# Nanobody substitutions against an acyl carrier protein

The target is an acyl carrier protein from Eubacteriales.

Target sequence: MNDKLLEILDGTIGKQLTVNIAKIGEKDNLFDYGLDSIGFINVVIELEKQYDIFIDEDDLDLDTFNNIEHIRKYVQQKVDEKEL

Starting nanobody, numbered sequentially along the chain: QVQLQESGGGLVQAGGSLRLSCAASERIDDDYVVGWFRQGPGKEREFAAAIALIRSRTYYADSVKGRFTISRDNDKNTVYLQMNSLKPDDTAVYYCAAIDLSNNNNLYDYIDEGYWGQGTQVTVSS

A model of the two together, with the target as the first chain:
């Protein structure tokens, strides 16, 4: 898979989404496509597990942590911090 | 299968506090997330707070952030929801659930299969 993040999201919440995750724009709000609060928590836990990172609870604002672009940037930032 | 029992609900004045308990019949696996959900009159069930048992990571809905605190007591197999500064809008039946994310559980199955107990009623009068 060329996109580890999309693979994780698809495996974690793909079944609850109303369309294939590949059809969702990176700035589109995932909650508009079927993501719910349990799925959101599941995504956060799986991201911490698969990337071996810590996601700060203060960063889990549903108004911003709700689309692929933000998640991708956030995860990349945390991975970069870990490698230092 | 771990059985969960909610308790601690009641009638309280606005601005007051309650502590809910979610007691498990046996130790809950660290791969679980324990969550509190609520359903107000005429509303759909909504997420309030959760704790991932590995590393004790907490998650809160925006509507309760700063007022509710979720915690656990490993020795008693209990998860607590401390609810402060209660508002009439917090009136709901509160449910707890243990969610096993290690097996890629389908969220739909949890909601539709009735993993939710009877709940505990919280009523906040104005």

Every structure and outcome here comes from a model's prediction, and none from an experiment.

1. How is the A50E/Y59N/L101N variant predicted to bind compared with the starting design, the first reference? More weakly, so the reference stays. In CDR2, A50 grazes target I41 and Y59 rests on target I41, V44 and L60, while L101 in CDR3 lies against target N42 and I45. The variant has no reliable pose. Putting three polar side chains against a largely hydrophobic surface is a plausible cause, though their effects cannot be separated.

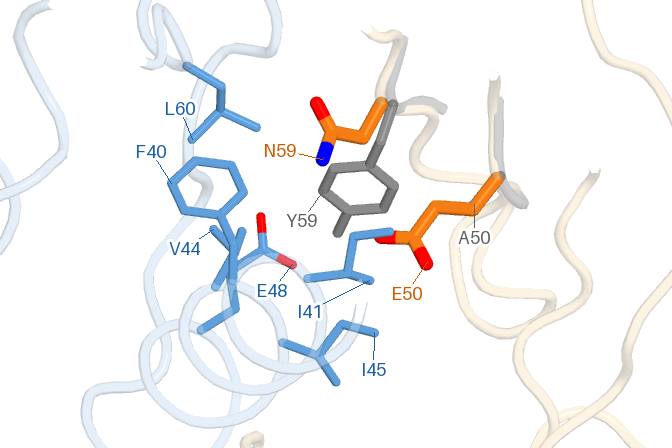
Y59N and A50E, laid onto the earlier pose near target I41, V44 and L60, with old side chains gray, new ones orange and target residues blue. Dashes in these pictures mark polar contacts in a single prediction; a bond that most other predictions lack is treated as absent in the text.

2. True or false: the R57M/T58R variant is predicted to bind less tightly than the reference. False; it is predicted to bind more tightly and becomes the reference. In CDR2, R57 gives up a salt bridge to target E48 and contacts with target F54 and I55, and M57 settles against target I55 and E57. R58 turns threonine's hydrogen bond with target E57 into a salt bridge plus a backbone hydrogen bond. Binder R55 takes over E48, so the pair probably helps by leaving both glutamates with a positive partner.

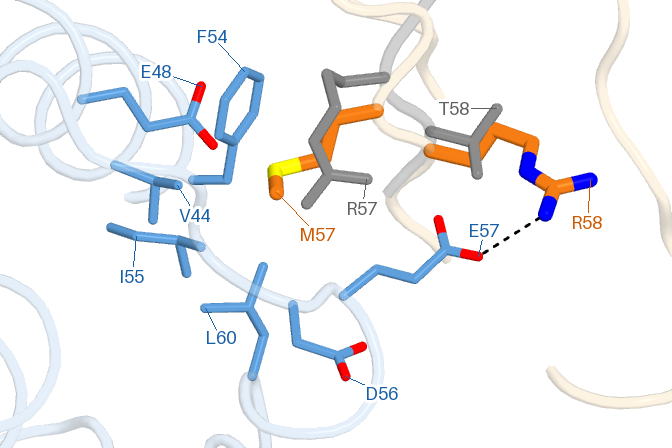
R57M and T58R beside target E48, I55 and E57.

3. Before Y110W goes on an order sheet, is it expected to hurt binding? No, it is predicted to help, and it is carried forward. Both rings at this CDR3 position lie against target I38, and the larger indole may cover that hydrophobic side chain better. Nearby, binder N106 gains a hydrogen bond to target N42 and binder L107 leaves I38, so a loop adjustment may also contribute.

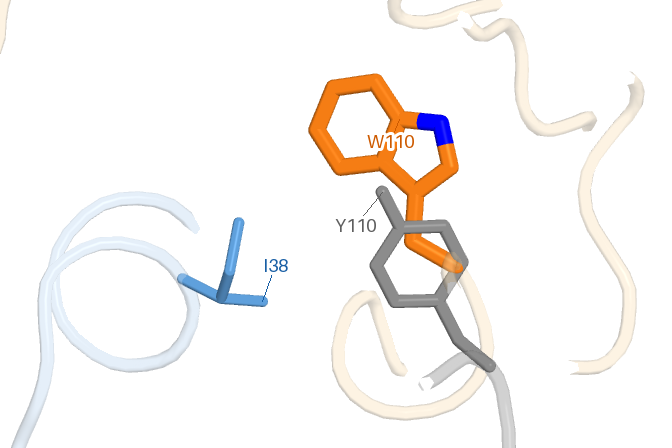
Y110W beside target I38.

4. Good or bad for predicted binding: R55L with M57F? Very bad, and the pair is dropped. In the reference, CDR2's R55 forms a salt bridge with target E48, touches target F54 and hydrogen-bonds to the target I55 backbone, while M57 fits against target I55, E57 and L60. The variant cannot be placed with confidence. Leucine cannot supply arginine's polar bonds, and a rigid ring may fit less easily than methionine.

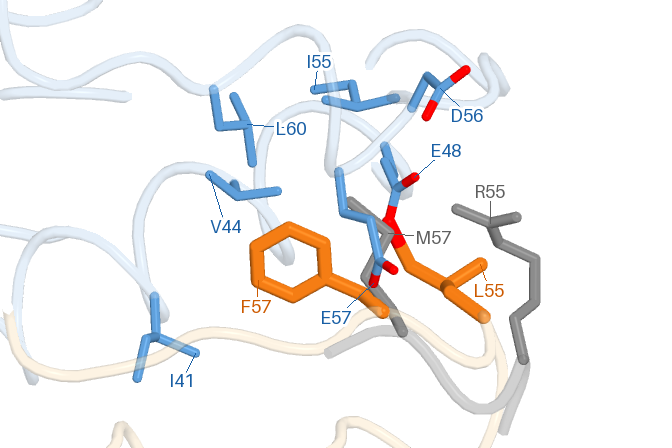
M57F and R55L near target E48, I55, E57 and L60.

5. How does the R55G/S56G/R58T variant compare with the reference in modelled binding? It is far weaker and is set aside. These CDR2 substitutions remove the arginines paired with target E48 and E57, along with a serine that only brushes E57. No dependable pose emerges. Losing both salt bridges probably matters, and adjacent glycines may also loosen the loop.

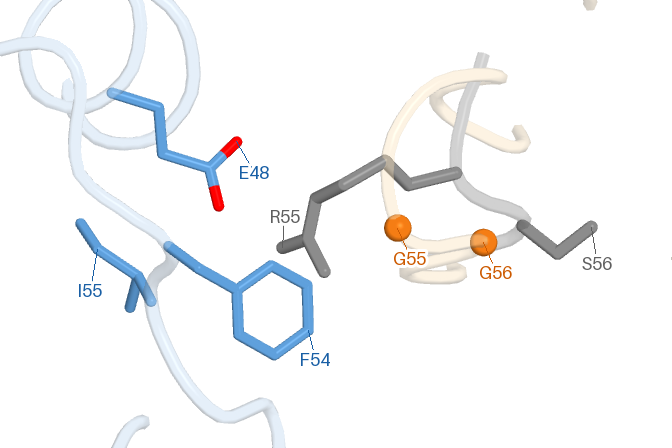
R55G and S56G near target E48, F54 and I55.

6. True or false: Y108I is predicted to weaken binding. False; predicted binding is roughly equal, and the reference keeps Y108. This CDR3 tyrosine touches target Q16, I38 and G39 and hydrogen-bonds to target D36 and the G39 backbone. Isoleucine instead meets target I13 and Q16, and binder L107 loses its backbone hydrogen bond to target N42. The new hydrophobic contact may compensate, or those hydrogen bonds may be worth less than they appear.

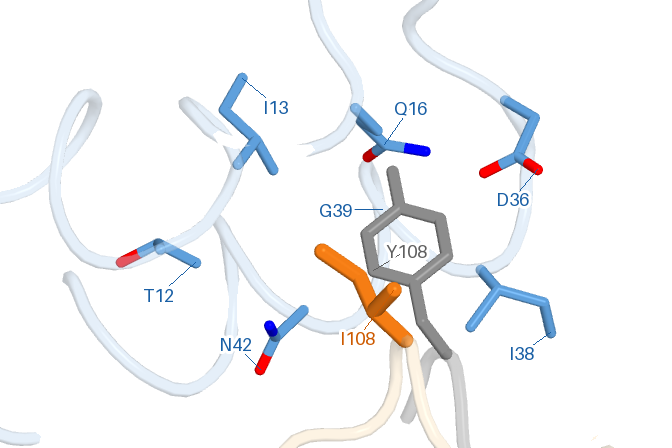
Y108I among target I13, Q16, D36, I38 and G39.

7. Is combining R55N, M57R and R58T expected to hurt binding? Yes, predicted binding suffers, and the reference is unchanged. Binder positions 57 and 58 return to their starting residues, and position 55 loses the arginine that pairs with target E48. With no trustworthy pose, it is unclear whether R57 reclaims that glutamate. CDR2 is left with one arginine fewer facing two target acids, which may explain the decline.

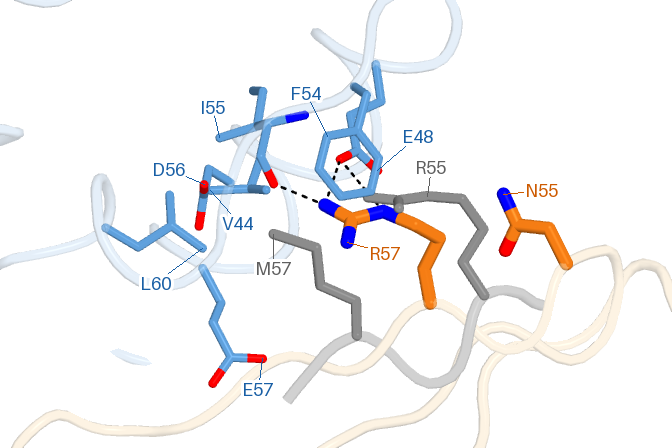
M57R and R55N near target E48, F54, I55 and E57.

8. Is R55I/L107Y/Y108W good or bad for computed binding? Very bad, so none of it is kept. Isoleucine cannot reproduce R55's salt bridge to target E48. In CDR3, larger rings replace L107, which fits against target I41 and N42, and Y108, which lies by target I38 and G39. The pose is uncertain, so lost charge and crowding both remain possible explanations.

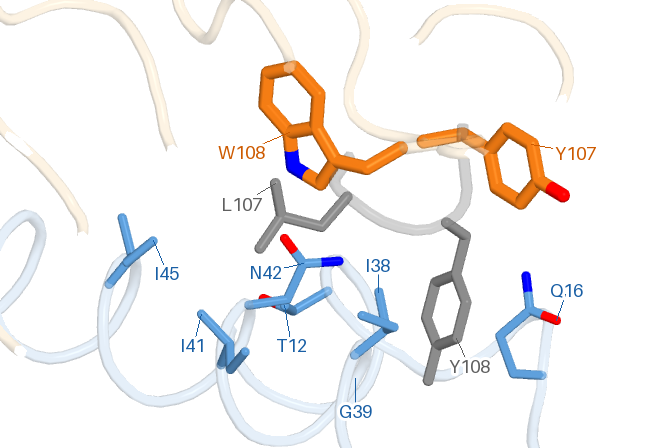
Y108W and L107Y, laid onto the earlier pose near target I38, G39, I41 and N42.

9. How is the variant with R55N alone predicted to bind? More weakly than the reference, which retains R55. Asparagine still hydrogen-bonds to target E48, but the salt bridge, the contact with target F54 and the hydrogen bond to the target I55 backbone all disappear. This single substitution suggests that polarity is insufficient here, and that arginine's charge and reach matter.

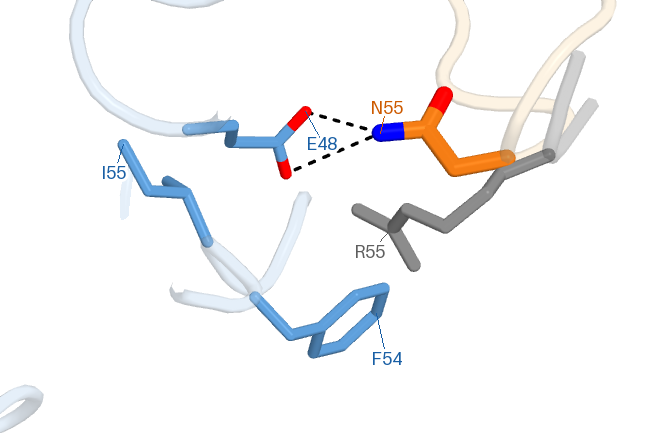
R55N beside target E48, F54 and I55.

10. True or false: the N106P/L107P variant has weaker predicted binding than the reference. True, and it is discarded. Both original CDR3 residues hydrogen-bond to target N42, L107 through its backbone, and the leucine also touches target I41. The variant finds no convincing pose. Proline lacks a hydrogen-bond donor and restricts the backbone, so two in succession may spoil the loop's fit around N42.

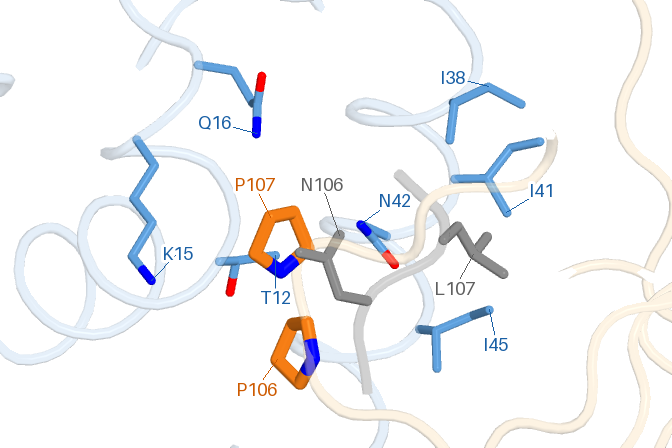
L107P and N106P, laid onto the earlier pose near target I41 and N42.

11. Would L101I, N105P and N106M together be expected to harm binding? Yes, predicted binding declines, and the reference stands. Within CDR3, I101 preserves the contact with target I45, and P105, like the asparagine before it, hardly reaches the target. M106 trades a hydrogen bond to target N42 for glancing contacts with target G11 and N42. Binder Y108 also loses its interactions with target Q16, D36 and I38, suggesting a wider disturbance of the loop.

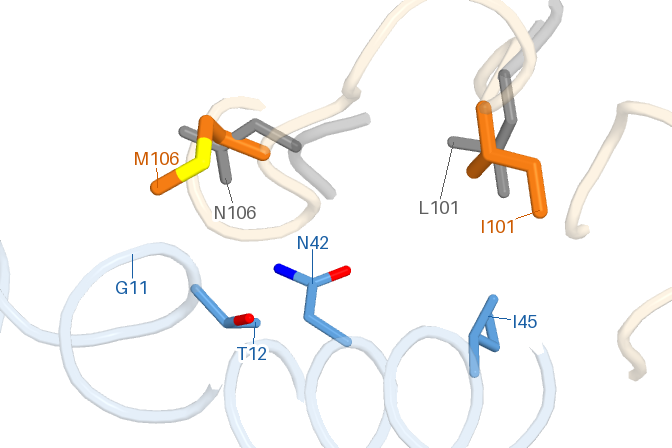
N106M and L101I near target G11, N42 and I45.

12. Good or bad for predicted binding: A52Q? Good, and this variant becomes the reference. In the preceding design, the CDR2 alanine makes no consistent contact with the target, whereas glutamine reaches target I45. The gain appears to come from length: glutamine's methylene groups can lie against isoleucine while its amide may stay exposed to water.

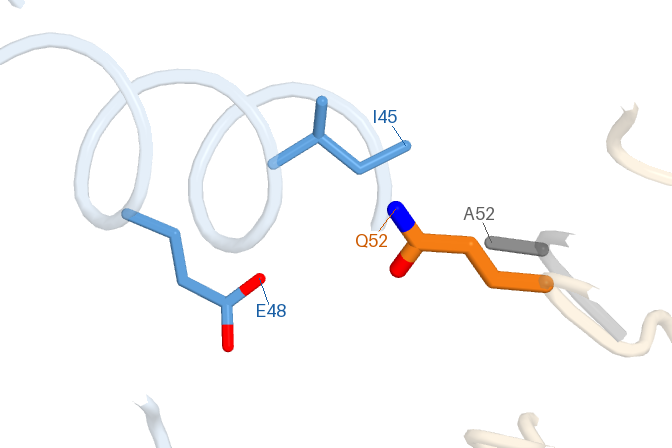
A52Q near target I45 and E48.

13. How does modelled binding of the R58Y/Y108H variant compare with the reference? It is much weaker, and the variant is dropped. Tyrosine cannot maintain R58's salt bridge with target E57, and histidine is a smaller, more polar replacement for Y108 by target D36, I38 and G39. No pose is well supported. Since position 108 tolerates isoleucine, the lost arginine is a reasonable suspect, but histidine may impose its own cost.

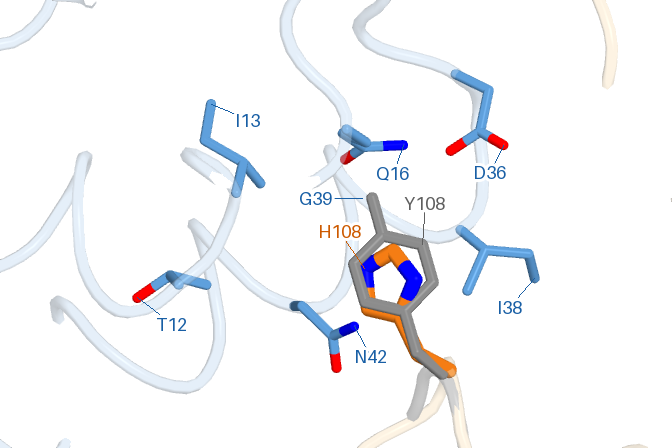
Y108H near target Q16, D36, I38 and G39.

14. True or false: V33I/A50P/Y59R is predicted to bind less tightly than the reference. True, by a wide margin, and it is not retained. V33 in CDR1 and A50 in CDR2 only skim target I45 and I41, respectively, but Y59 covers target F40, I41, V44 and L60. The model cannot settle on a pose. Arginine may suit that hydrophobic patch poorly, and proline may distort the strand leading into the CDR2 loop.

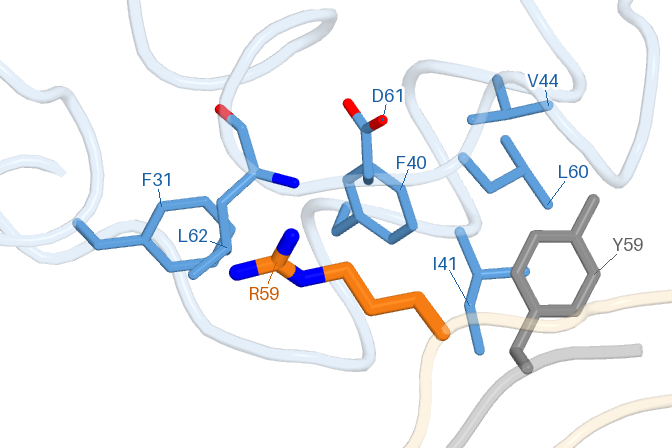
Y59R, laid onto the earlier pose near target F40, I41, V44 and L60.

15. Before ordering M57Y with L101F, should one expect binding to suffer? Yes, it is predicted to weaken, so the reference remains. In CDR2, Y57 keeps methionine's contact with target L60, adds target V44 and E48, and hydrogen-bonds to E48 and the target I55 backbone. F101 in CDR3 still meets target I45. However, binder 57 and R58 no longer nestle against target E57, and binder N106 loses its hydrogen bond to target N42. The rings may gain contacts at their neighbours' expense.

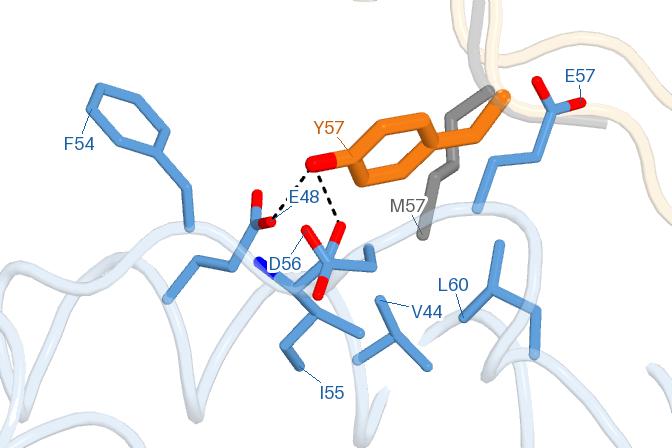
M57Y among target V44, E48, I55, E57 and L60.

16. Are V33I, S56D and N106D together good or bad for computed binding? Good, and all three enter the reference. In CDR1, residue 33 shifts its faint contact from target I45 to I41. In CDR2, D56 just grazes target E57, as serine does. In CDR3, D106 preserves the hydrogen bond to target N42, and nearby Y108 gains packing against target D36. These small differences do not clearly explain the improvement or identify its source.

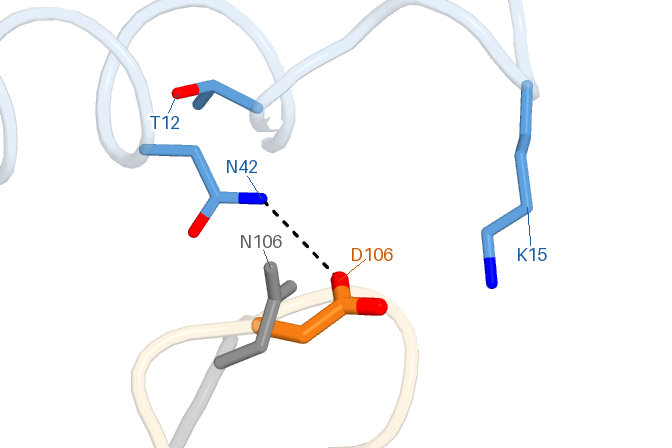
N106D near target T12, K15 and N42.

17. How is the I54R/R55G/M57R variant predicted to bind relative to the reference? More weakly, and it is set aside. In CDR2, neither residue at position 54 holds a contact, and G55 loses those of arginine. R57 takes over the salt bridge to target E48, touches target F54, E57 and L60, and hydrogen-bonds to the target I55 backbone. Yet binder R58 loses its backbone hydrogen bond to target E57. Reaching E48 from position 57 seems less favorable, although glycine's flexibility could also contribute.

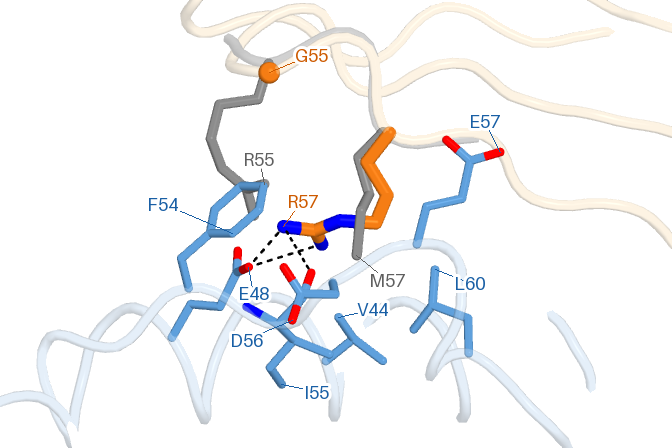
M57R and R55G near target E48, F54, I55 and E57.

18. True or false: L101R with L107S lowers predicted binding. True, sharply, and the reference is kept. In CDR3, R101 merely brushes target I45, E48 and K49, where leucine sits firmly on I45. S107 leaves target I41 and N42 for target T12 and the G11 backbone. The whole binder shifts, making some new contacts but losing Q52 on target I45, Y59 on target F40 and the salt bridge from R55 to target E48. The leucines may help hold the binder in register.

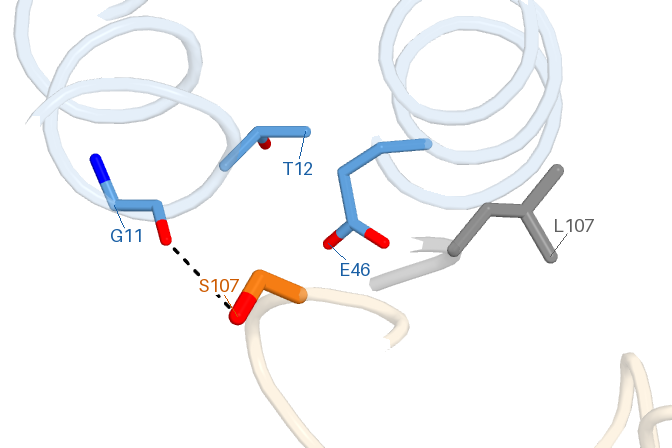
L107S near target G11, T12 and E46, with the old binder laid onto the new pose.

The best design overall is variant 16, carrying V33I, A52Q, S56D, R57M, T58R, N106D and Y110W. Its predicted binding is far better than that of the start, with moderate confidence in the modelled interface.

Final sequence: QVQLQESGGGLVQAGGSLRLSCAASERIDDDYIVGWFRQGPGKEREFAAAIQLIRDMRYYADSVKGRFTISRDNDKNTVYLQMNSLKPDDTAVYYCAAIDLSNNNDLYDWIDEGYWGQGTQVTVSS

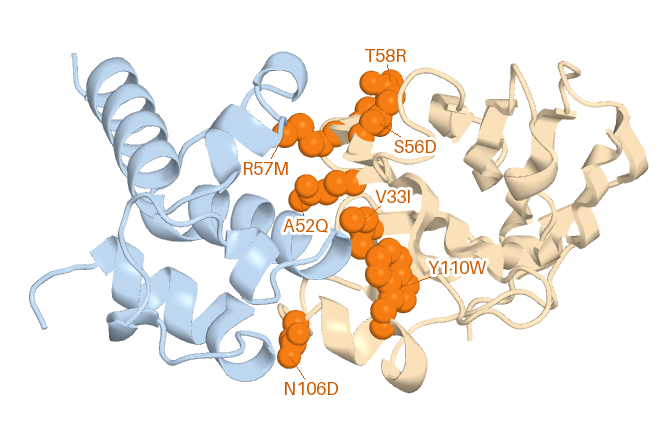
The final complex, with the target pale blue, the binder pale orange and side chains that differ from the start as orange spheres.

The predictions favor a binder that covers the hydrophobic face of the target helix bearing I38, I41, V44 and I45. Aromatic residues do much of this: framework F37 and F47 join W110 at target I38, while Y59 spans target F40, I41, V44 and L60. Binder L107 meets target I41, and L101 and the long side chain of Q52 meet target I45.

Beside that face, the predictions favor arginines at binder positions 55 and 58, paired with target E48 and E57, and a flexible methionine between them at 57. Aspartate or asparagine at binder 106, together with the backbone of L107, supplies hydrogen bonds to target N42. Binder 108 is more forgiving, accepting tyrosine or isoleucine.

The predictions argue against removing either arginine, putting polar or charged residues at binder 59, 101 or 107, placing rings at 57, or adding prolines at 50 or 105–107. Of these cautions, only the loss of R55 is tested alone; the others are inferences from combined substitutions.